Interviewer: The target is ATP synthase subunit delta from Acidobacteriota, possibly just one domain of it: MSTLAIANQYAKALLESISQPGSGATSEEALTQLEQFDSLLKSSHDLHTILLSPAVAHAQKQKVLGRLAELLGLHGFVRNFLFVVTRHRRLNLLGEIRERYQALLDETLGLLRARVSTAAPLTPEQMTALEAALSQVTGKQMRCGYEVDDTLVGGLAVRVGSTMYDGSVRGQLDSLRRRLTSEA

The starting design is a 65-residue minibinder: SDDDEEAKKALQNIKESIENKESITEIEREIFKIIVEVLAEGEENEDILEEAKSVLEKLAEKKIS

In silico complex, binder last:
């Protein structure tokens, strides 16, 4: 089984578990807490070493995780998920698990994430118009991250997943550009 | 035993990590404290308990940023 397939398996299990009525947490809260814990592992070499070491007893790892969960205010479902991941020696995949969980959650919510690169900063009005146009084209609710890249020749590049909407969808870009400039 | 040597080495590595930093954040201090206290919990080996005490003393001396 590939690391991607394993990460998918854990991400699906978490999403199914936390989505049950009465869990006491939202799926979005679980995502935030996974990101928080993953960031902590990446910033603390000694913590990472202890939790992944075969020389450290599982009971000790579980106590460390429990105290960290209290320190960080982790929801019990997230804490217990981290126990399971650690027990099965998959904590090295936590970053991948978080990424797959986010993708599954976005799919459930009918959400597409896009990265919008522009030669100059967009106004809030331009951002709203762009998001509306992208939603109309994709049929999904858009969540856009904006960045400025002054090396762009065409002034606009939009990445949705692995797909880049640049030059290859010229008609759609022309329509979008027209809408943005007509509102100025 | 092998387990005792691994625990003592882990504590020594943590002490070195603390020593190599000019200062630590409050969250880093809590993480180091948690790890050391868990490794020493229920331990009867005096060498491991002395190493844990040494690490906690070093941690208490470290400047917080």
């Amino acid at each position: 089984m590939s690391t991607l397939a394993i990460a998918n398996q854990y991400a699906k299990a978490l999403l199914e578990s936390i989505s049950q009525p009465g869990s006491g947490a939202t799926s979005e809260e679980a995502l935030t807490q996974l990101e928080q814990f993953d960031s902590l592992l990446k910033s603390s070499h000694d913590l990472h070493t202890i939790l992944l070491s075969p020389a450290v007893a599982h009971a000790q790892k579980q106590k460390v995780l429990g105290r960290l969960a209290e320190l960080l205010g982790l929801h019990g479902f997230v804490r217990n998920f981290l126990f399971v991941v650690t027990r099965h020696r998959r904590l090295n995949l936590l970053g991948e698990i978080r990424e797959r969980y986010q993708a599954l959650l976005d799919e459930t919510l009918g959400l597409l994430r896009a990265r919008v690169s522009t030669a100059a900063p967009l106004t809030p009005e331009q951002m709203t118009a762009l998001e509306a146009a992208l939603s109309q084209v994709t049929g999904k609710q858009m969540r856009c991250g904006y960045e400025v890249d002054d090396t762009l020749v065409g002034g606009l590049a939009v990445r949705v997943g692995s797909t880049m909407y640049d030059g290859s969808v010229r008609g759609q870009l022309d329509s979008l550009r027209r809408r943005l400039t007509s509102e100025a | 035993s092998d387990d005792d040597e691994e625990a003592k080495k882990a504590l020594q590595n943590i002490k070195e990590s603390i020593e190599n930093k000019e200062s630590i954040t409050e969250i880093e201090r809590e993480i180091f404290k948690i790890i050391v206290e868990v490794l020493a919990e229920g331990e009867e080996n005096e060498d491991i308990l002395e190493e844990a005490k040494s690490v906690l003393e070093k941690l208490a001396e470290k400047k917080i940023s």

Where do they meet?

Designer: Two binder helices and a loop lie against a largely helical patch of the target. It offers nonpolar side chains, including Leu40, Leu47, Ile50, Val64 and Leu71, alongside acidic Asp46 and basic Lys63 and Arg67. All structures and binding effects here are computed predictions, with no experimental measurements behind them.

Interviewer: Do the binder mutations Ala10Asp and Ile27Leu help or hurt?

Designer: They are predicted to help. In the first helix, Ala10 only grazes the target's Ile50, while the larger Asp rests against it. In the second, Ile27 has no steady partner, while Leu reaches the target's Leu71, a natural nonpolar pairing. Either could be responsible, and both carry forward in the parent sequence, the best design so far.

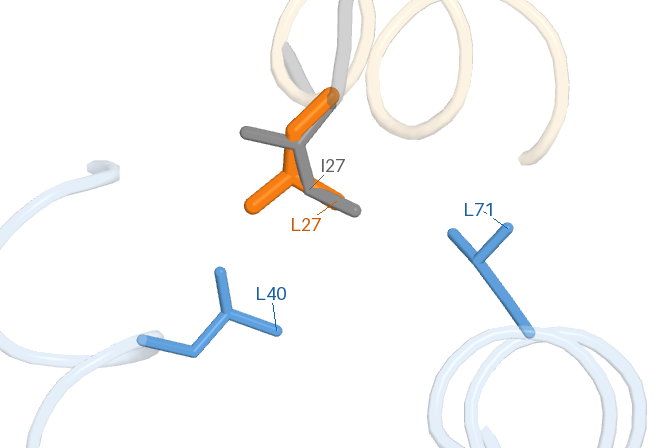
Ile27Leu near the target's Leu40 and Leu71, with the old side chain gray, the new one orange and target residues blue. The close-ups each come from a single predicted structure, whose polar contacts are dashed; only those that persist from model to model count as bonds in the text.

Interviewer: Is the variant with Glu30Tyr and Phe32Asn stronger or weaker than the parent sequence?

Designer: Far weaker, by prediction. In the second helix, Glu30 lies against the target's Leu71 and Phe32 against its Asp46. With a ring added at one position and removed at the other, the binder has no reliable placement. I can't separate their effects.

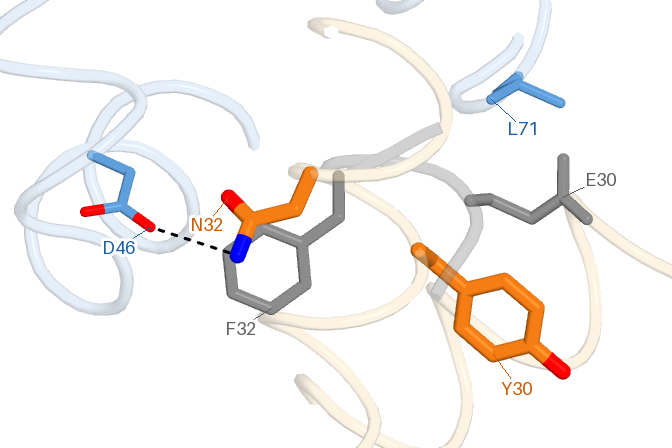
Phe32Asn and Glu30Tyr with the target's Asp46 and Leu71.

Interviewer: Up, down or flat: binding after Asn13Asp and Glu41Asp?

Designer: Flat, in the prediction. Position 13 in the first helix just brushes the target's Asp46 either way. In the loop, the shorter Asp41 loses Glu41's packing against the target's Lys63 but keeps the salt bridge, which may be what counts. The parent sequence stays.

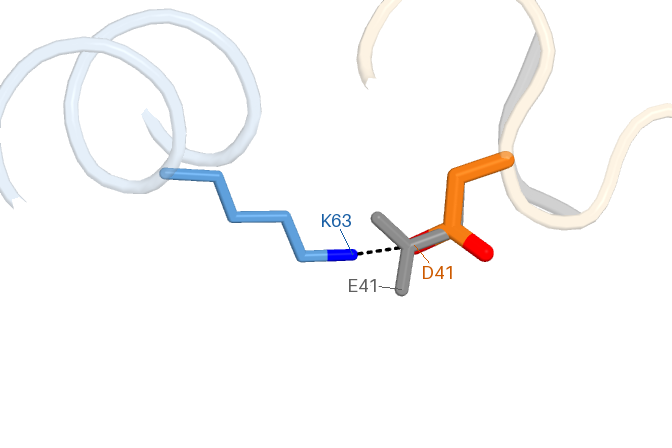
Glu41Asp with the target's Lys63.

Interviewer: Would you tag Val38Pro with Leu39Ile as better, worse or a tie?

Designer: Much worse, as modelled. Val38 nestles among the target's Gln60, Lys63 and Val64, and Leu39 meets its Val56. The variant finds no convincing pose. Proline lacks the backbone hydrogen a helix needs, so it may distort the second helix, though Ile39 could contribute.

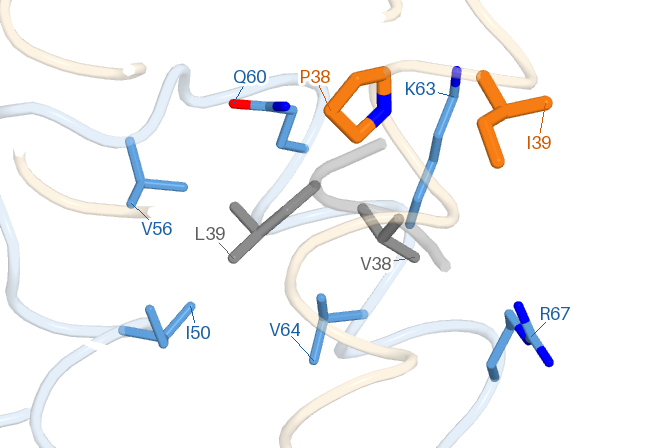
Val38Pro and Leu39Ile laid onto the earlier design's pose, with the target's Ile50, Val56, Gln60, Lys63, Val64 and Arg67.

Interviewer: With Leu39Tyr alone, would you call the binder stronger or weaker?

Designer: Neither; predicted binding is comparable. Tyrosine trades leucine's packing on the target's Val56 for glancing contacts with Ile50, Val56 and Gln60. The binder's Ile31 gains the target's Ser44, while Leu27 loses the target's Leu71 and Ile35 its Ile50. The interface seems to accommodate the ring without benefit, so Leu39 remains.

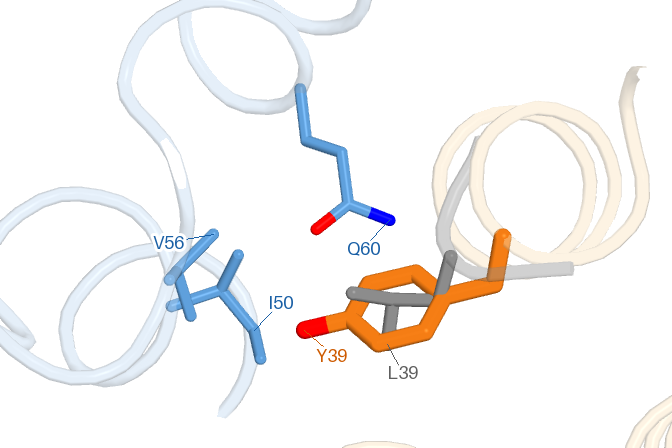
Leu39Tyr with the target's Ile50, Val56 and Gln60.

Interviewer: How would binding shift with Glu41Gln?

Designer: It is expected to weaken. Glutamine still lies along the target's Lys63, but its neutral amide cannot form the salt bridge. Since the variant carrying Asp41 holds level, charge appears to matter more here than length.

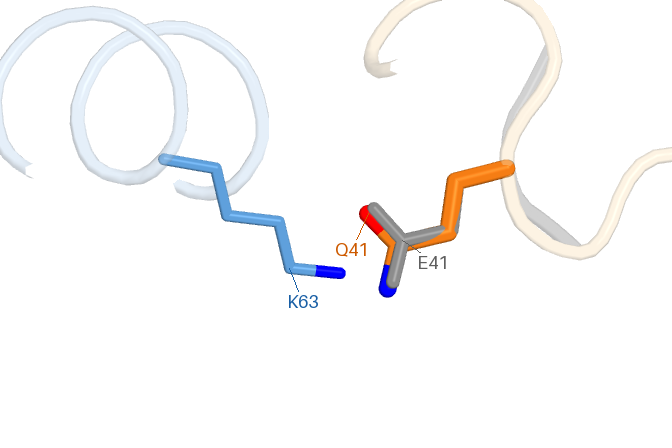
Glu41Gln with the target's Lys63.

Interviewer: Does Ile34Ala help or hurt?

Designer: It hurts badly in the prediction. Ile34, midway along the second helix, sits against the target's Val64 and Arg67. With alanine, the binder's position becomes uncertain. A lone methyl group probably leaves too much of that space unfilled.

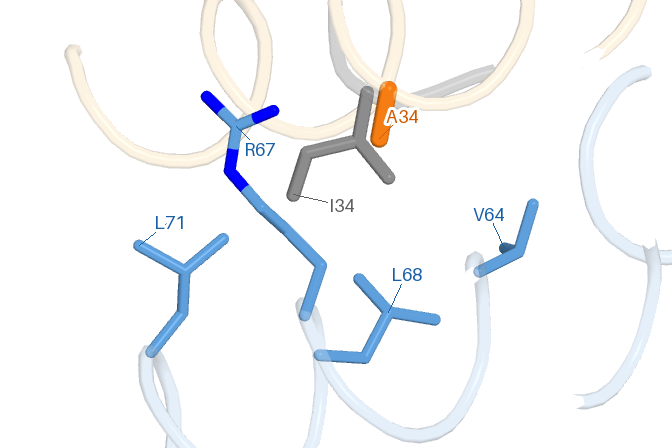
Ile34Ala with the target's Val64, Arg67, Leu68 and Leu71.

Interviewer: Is the Ile35Arg variant stronger or weaker?

Designer: Much weaker, as computed. Ile35 fits against the target's Leu47 and Ile50, and with arginine no dependable complex emerges. A long, charged side chain is presumably hard to house between those nonpolar residues.

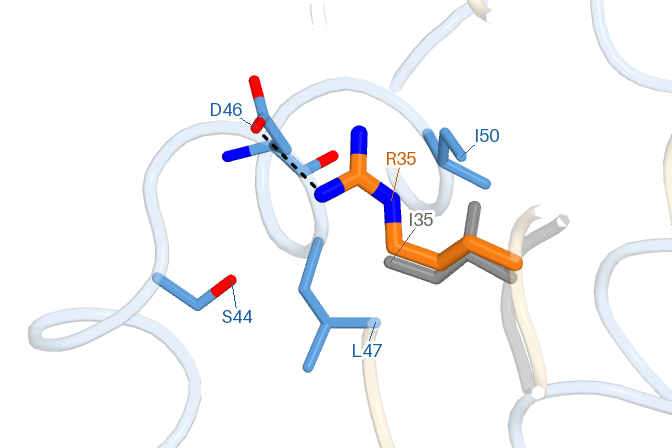
Ile35Arg with the target's Ser44, Asp46, Leu47 and Ile50.

Interviewer: Up, down or flat after Leu27Thr and Glu41Thr?

Designer: Predicted binding goes down. Leu27's contact with the target's Leu71 gives way to a faint touch on its Leu40. Thr41 has no salt bridge and hardly reaches the target's Lys63. Both short, polar replacements give something up, so either may contribute.

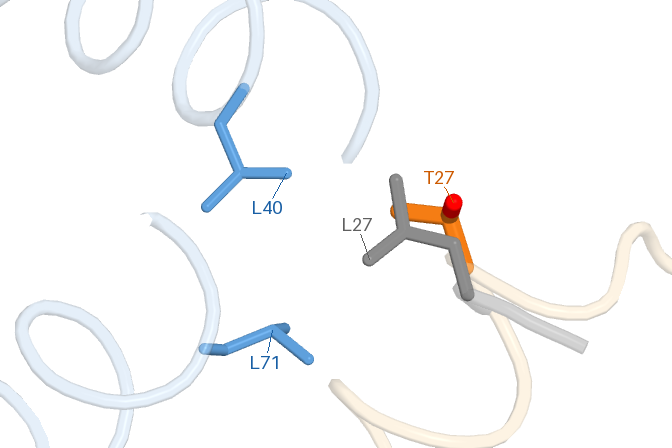
Leu27Thr with the target's Leu40 and Leu71.

Interviewer: Better, worse or a tie for Asn13Phe?

Designer: Far worse, in the prediction. Asn13 only skims the target's Asp46, yet phenylalanine leaves the binder without a settled pose. That light contact doesn't explain so large a loss. Given that similarly sized Asp is tolerated in the earlier pair, the ring may be too bulky.

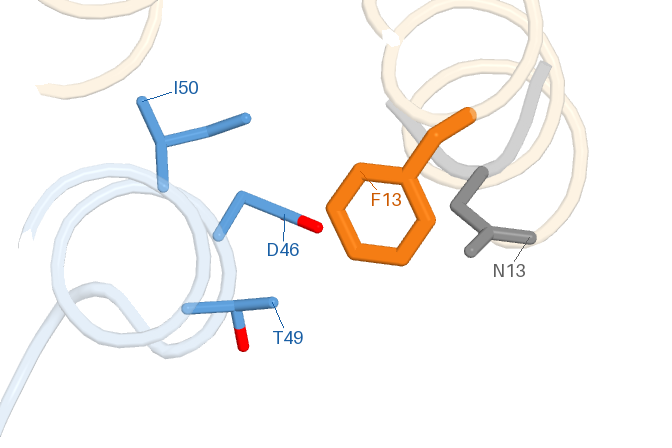
Asn13Phe with the target's Asp46, Thr49 and Ile50.

Interviewer: Would Asp3Arg make a stronger or weaker binder?

Designer: A stronger one, by prediction. Near the start of the first helix, Asp3 grazes Ala55 in a target loop, and Arg3 grazes Ala57 instead. Such light contacts don't account for the gain. Reversing a charge in this acidic stretch of the binder might matter, but that is conjecture. Arg3 joins the parent sequence.

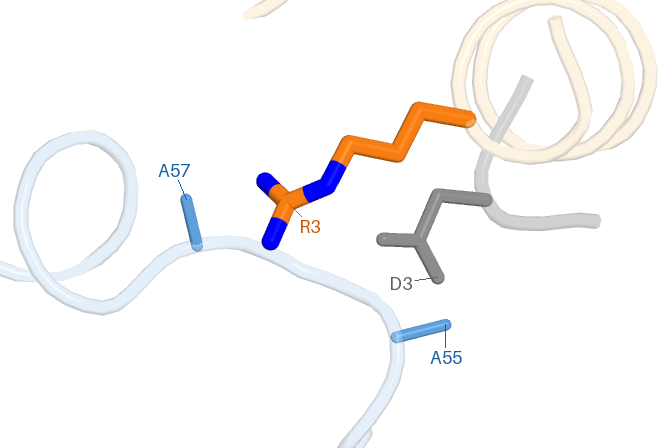
Asp3Arg with the target's Ala55 and Ala57.

Interviewer: How would binding shift with Ile34Gln?

Designer: It would likely weaken sharply. The prediction no longer places the binder with any certainty once Ile34's packing against the target's Val64 and Arg67 is disturbed. Glutamine has more bulk than alanine but is polar, suggesting that size alone is insufficient.

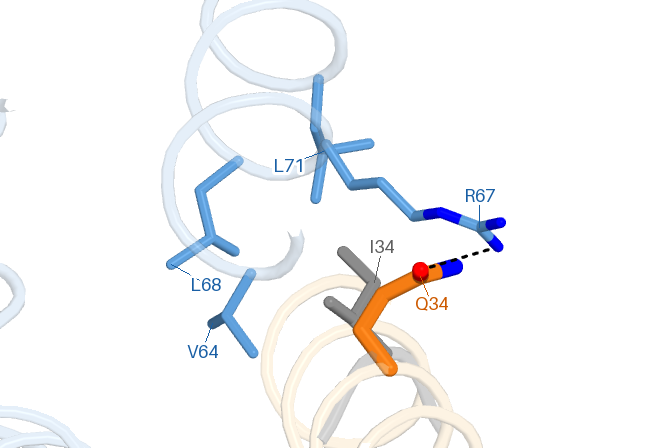
Ile34Gln with the target's Val64, Arg67, Leu68 and Leu71.

Interviewer: Do Phe32Arg and Ile34Gln together help or hurt?

Designer: They are predicted to hurt greatly. Arginine could in principle pair with the target's Asp46, where Phe32 rests, but no trustworthy pose appears. Ile34Gln already has that effect alone, so this says little about Arg32 beyond its failure to compensate.

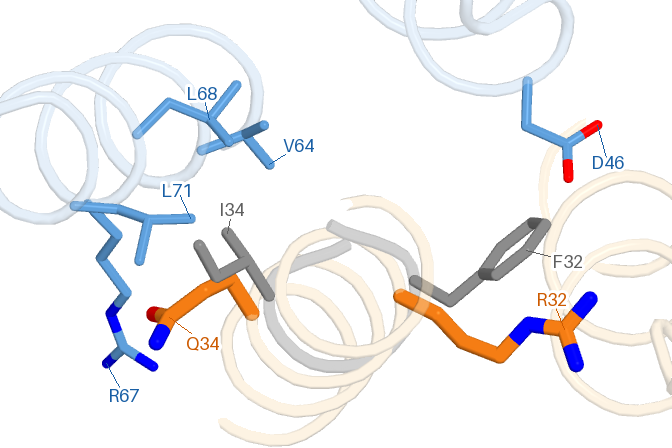
Ile34Gln and Phe32Arg with the target's Asp46, Val64, Arg67, Leu68 and Leu71.

Interviewer: Is the variant with Glu6Leu and Glu37Arg stronger or weaker?

Designer: Far weaker, as modelled. Glu6 in the first helix leans on the target's Ala55, and Glu37 in the second forms a salt bridge with its Arg67. The variant has no clear docking position. Arginine facing arginine would plausibly repel, though Leu6 may share the blame.

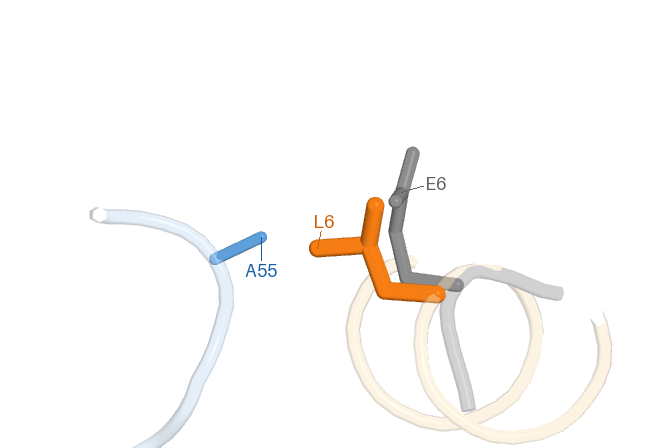
Glu6Leu near the target's Ala55, with the variant laid onto the earlier design's pose.

Interviewer: Up, down or flat after Ile34Glu?

Designer: Steeply down, in the prediction. Glutamate might seem a partner for the target's Arg67, but the binding arrangement becomes unreliable. As with alanine and glutamine, the likely cost is losing isoleucine's nonpolar fit against the target's Val64 and the stalk of Arg67.

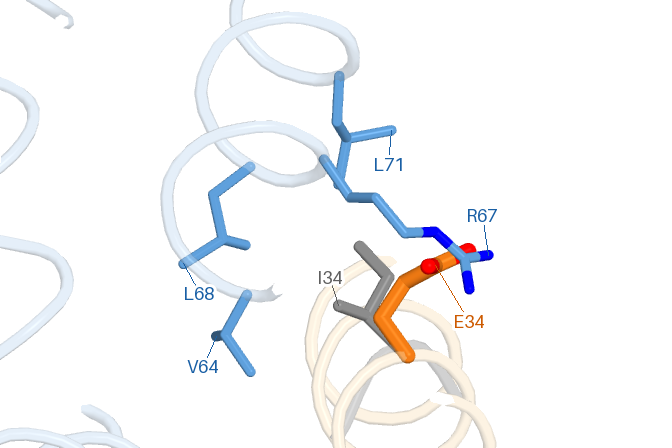
Ile34Glu laid onto the earlier design's pose, with the target's Val64, Arg67, Leu68 and Leu71.

Interviewer: Better, worse or a tie for Leu27Met with Ile35Trp?

Designer: Much worse, as computed. In the current parent sequence, Leu27 meets the target's Leu40, and Ile35 its Leu47 and Ile50. Both replacements are hydrophobic, yet the pose is left in doubt. I suspect tryptophan crowds the site, although methionine's part isn't isolated.

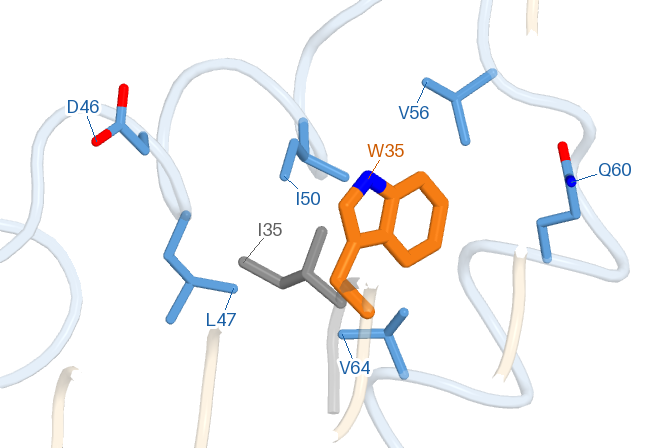
Ile35Trp with the target's Asp46, Leu47, Ile50, Val56, Gln60 and Val64.

Interviewer: Would Ile31Phe make a stronger or weaker binder?

Designer: A far weaker one, by prediction. Ile31 in the second helix tucks against the target's Leu40 and Leu47, and phenylalanine yields no credible placement. It stays nonpolar, so the trouble is probably the size and shape of its rigid ring.

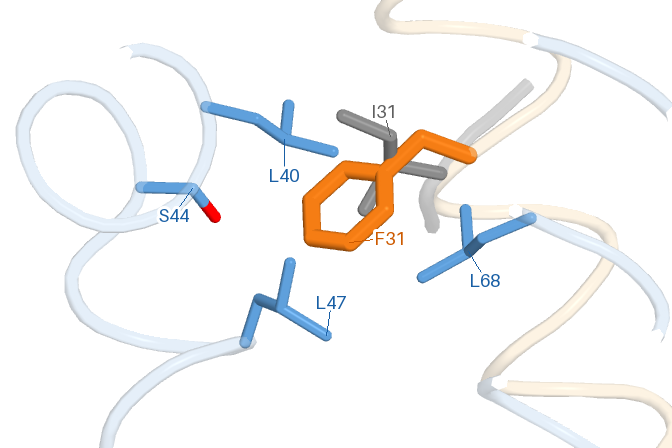
Ile31Phe with the target's Leu40, Ser44, Leu47 and Leu68.

Interviewer: Which design comes out best overall?

Designer: The one carrying Asp3Arg, Ala10Asp and Ile27Leu, predicted to bind far better than the start and with a confidently modelled interface: SDRDEEAKKDLQNIKESIENKESITELEREIFKIIVEVLAEGEENEDILEEAKSVLEKLAEKKIS

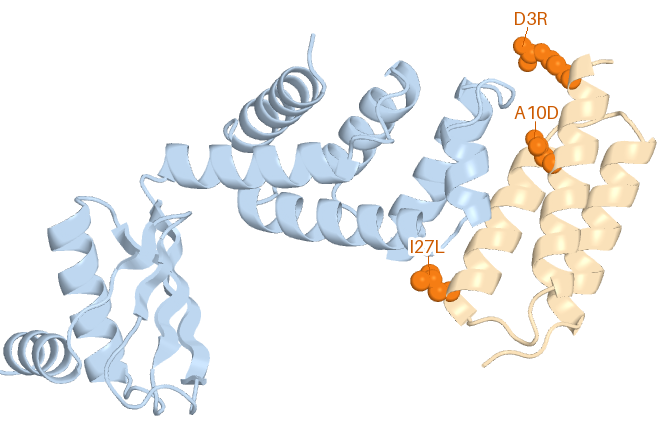
The final complex, with the target pale blue, the binder pale orange and side chains that differ from the start as orange spheres.

Interviewer: What does this target want from a binder?

Designer: The predictions favor a second helix bearing medium-sized, branched, nonpolar side chains. Ile31 meets the target's Leu40 and Leu47, Ile34 its Val64 and Arg67, Ile35 its Leu47 and Ile50, and Val38 its Gln60, Lys63 and Val64, with Leu27 extending the surface toward its Leu40.

Around that core, they favor acids facing the target's basic residues: Glu37 for Arg67, and Glu or Asp at binder position 41 for Lys63, although the final model shows only packing for that pair. The first helix supports this with Asp10 against the target's Ile50, and with Ile14 and a hydrogen bond from Ser17 at its Asp46. Arg3 is favored for reasons that remain unclear.

They argue against small or polar residues at binder position 34, arginine at 35, a neutral residue at 41, and phenylalanine at 13 or 31. Tryptophan at 35, proline at 38, arginine at 37 and replacing Glu30 or Phe32 also look risky, though that evidence comes only from paired mutations.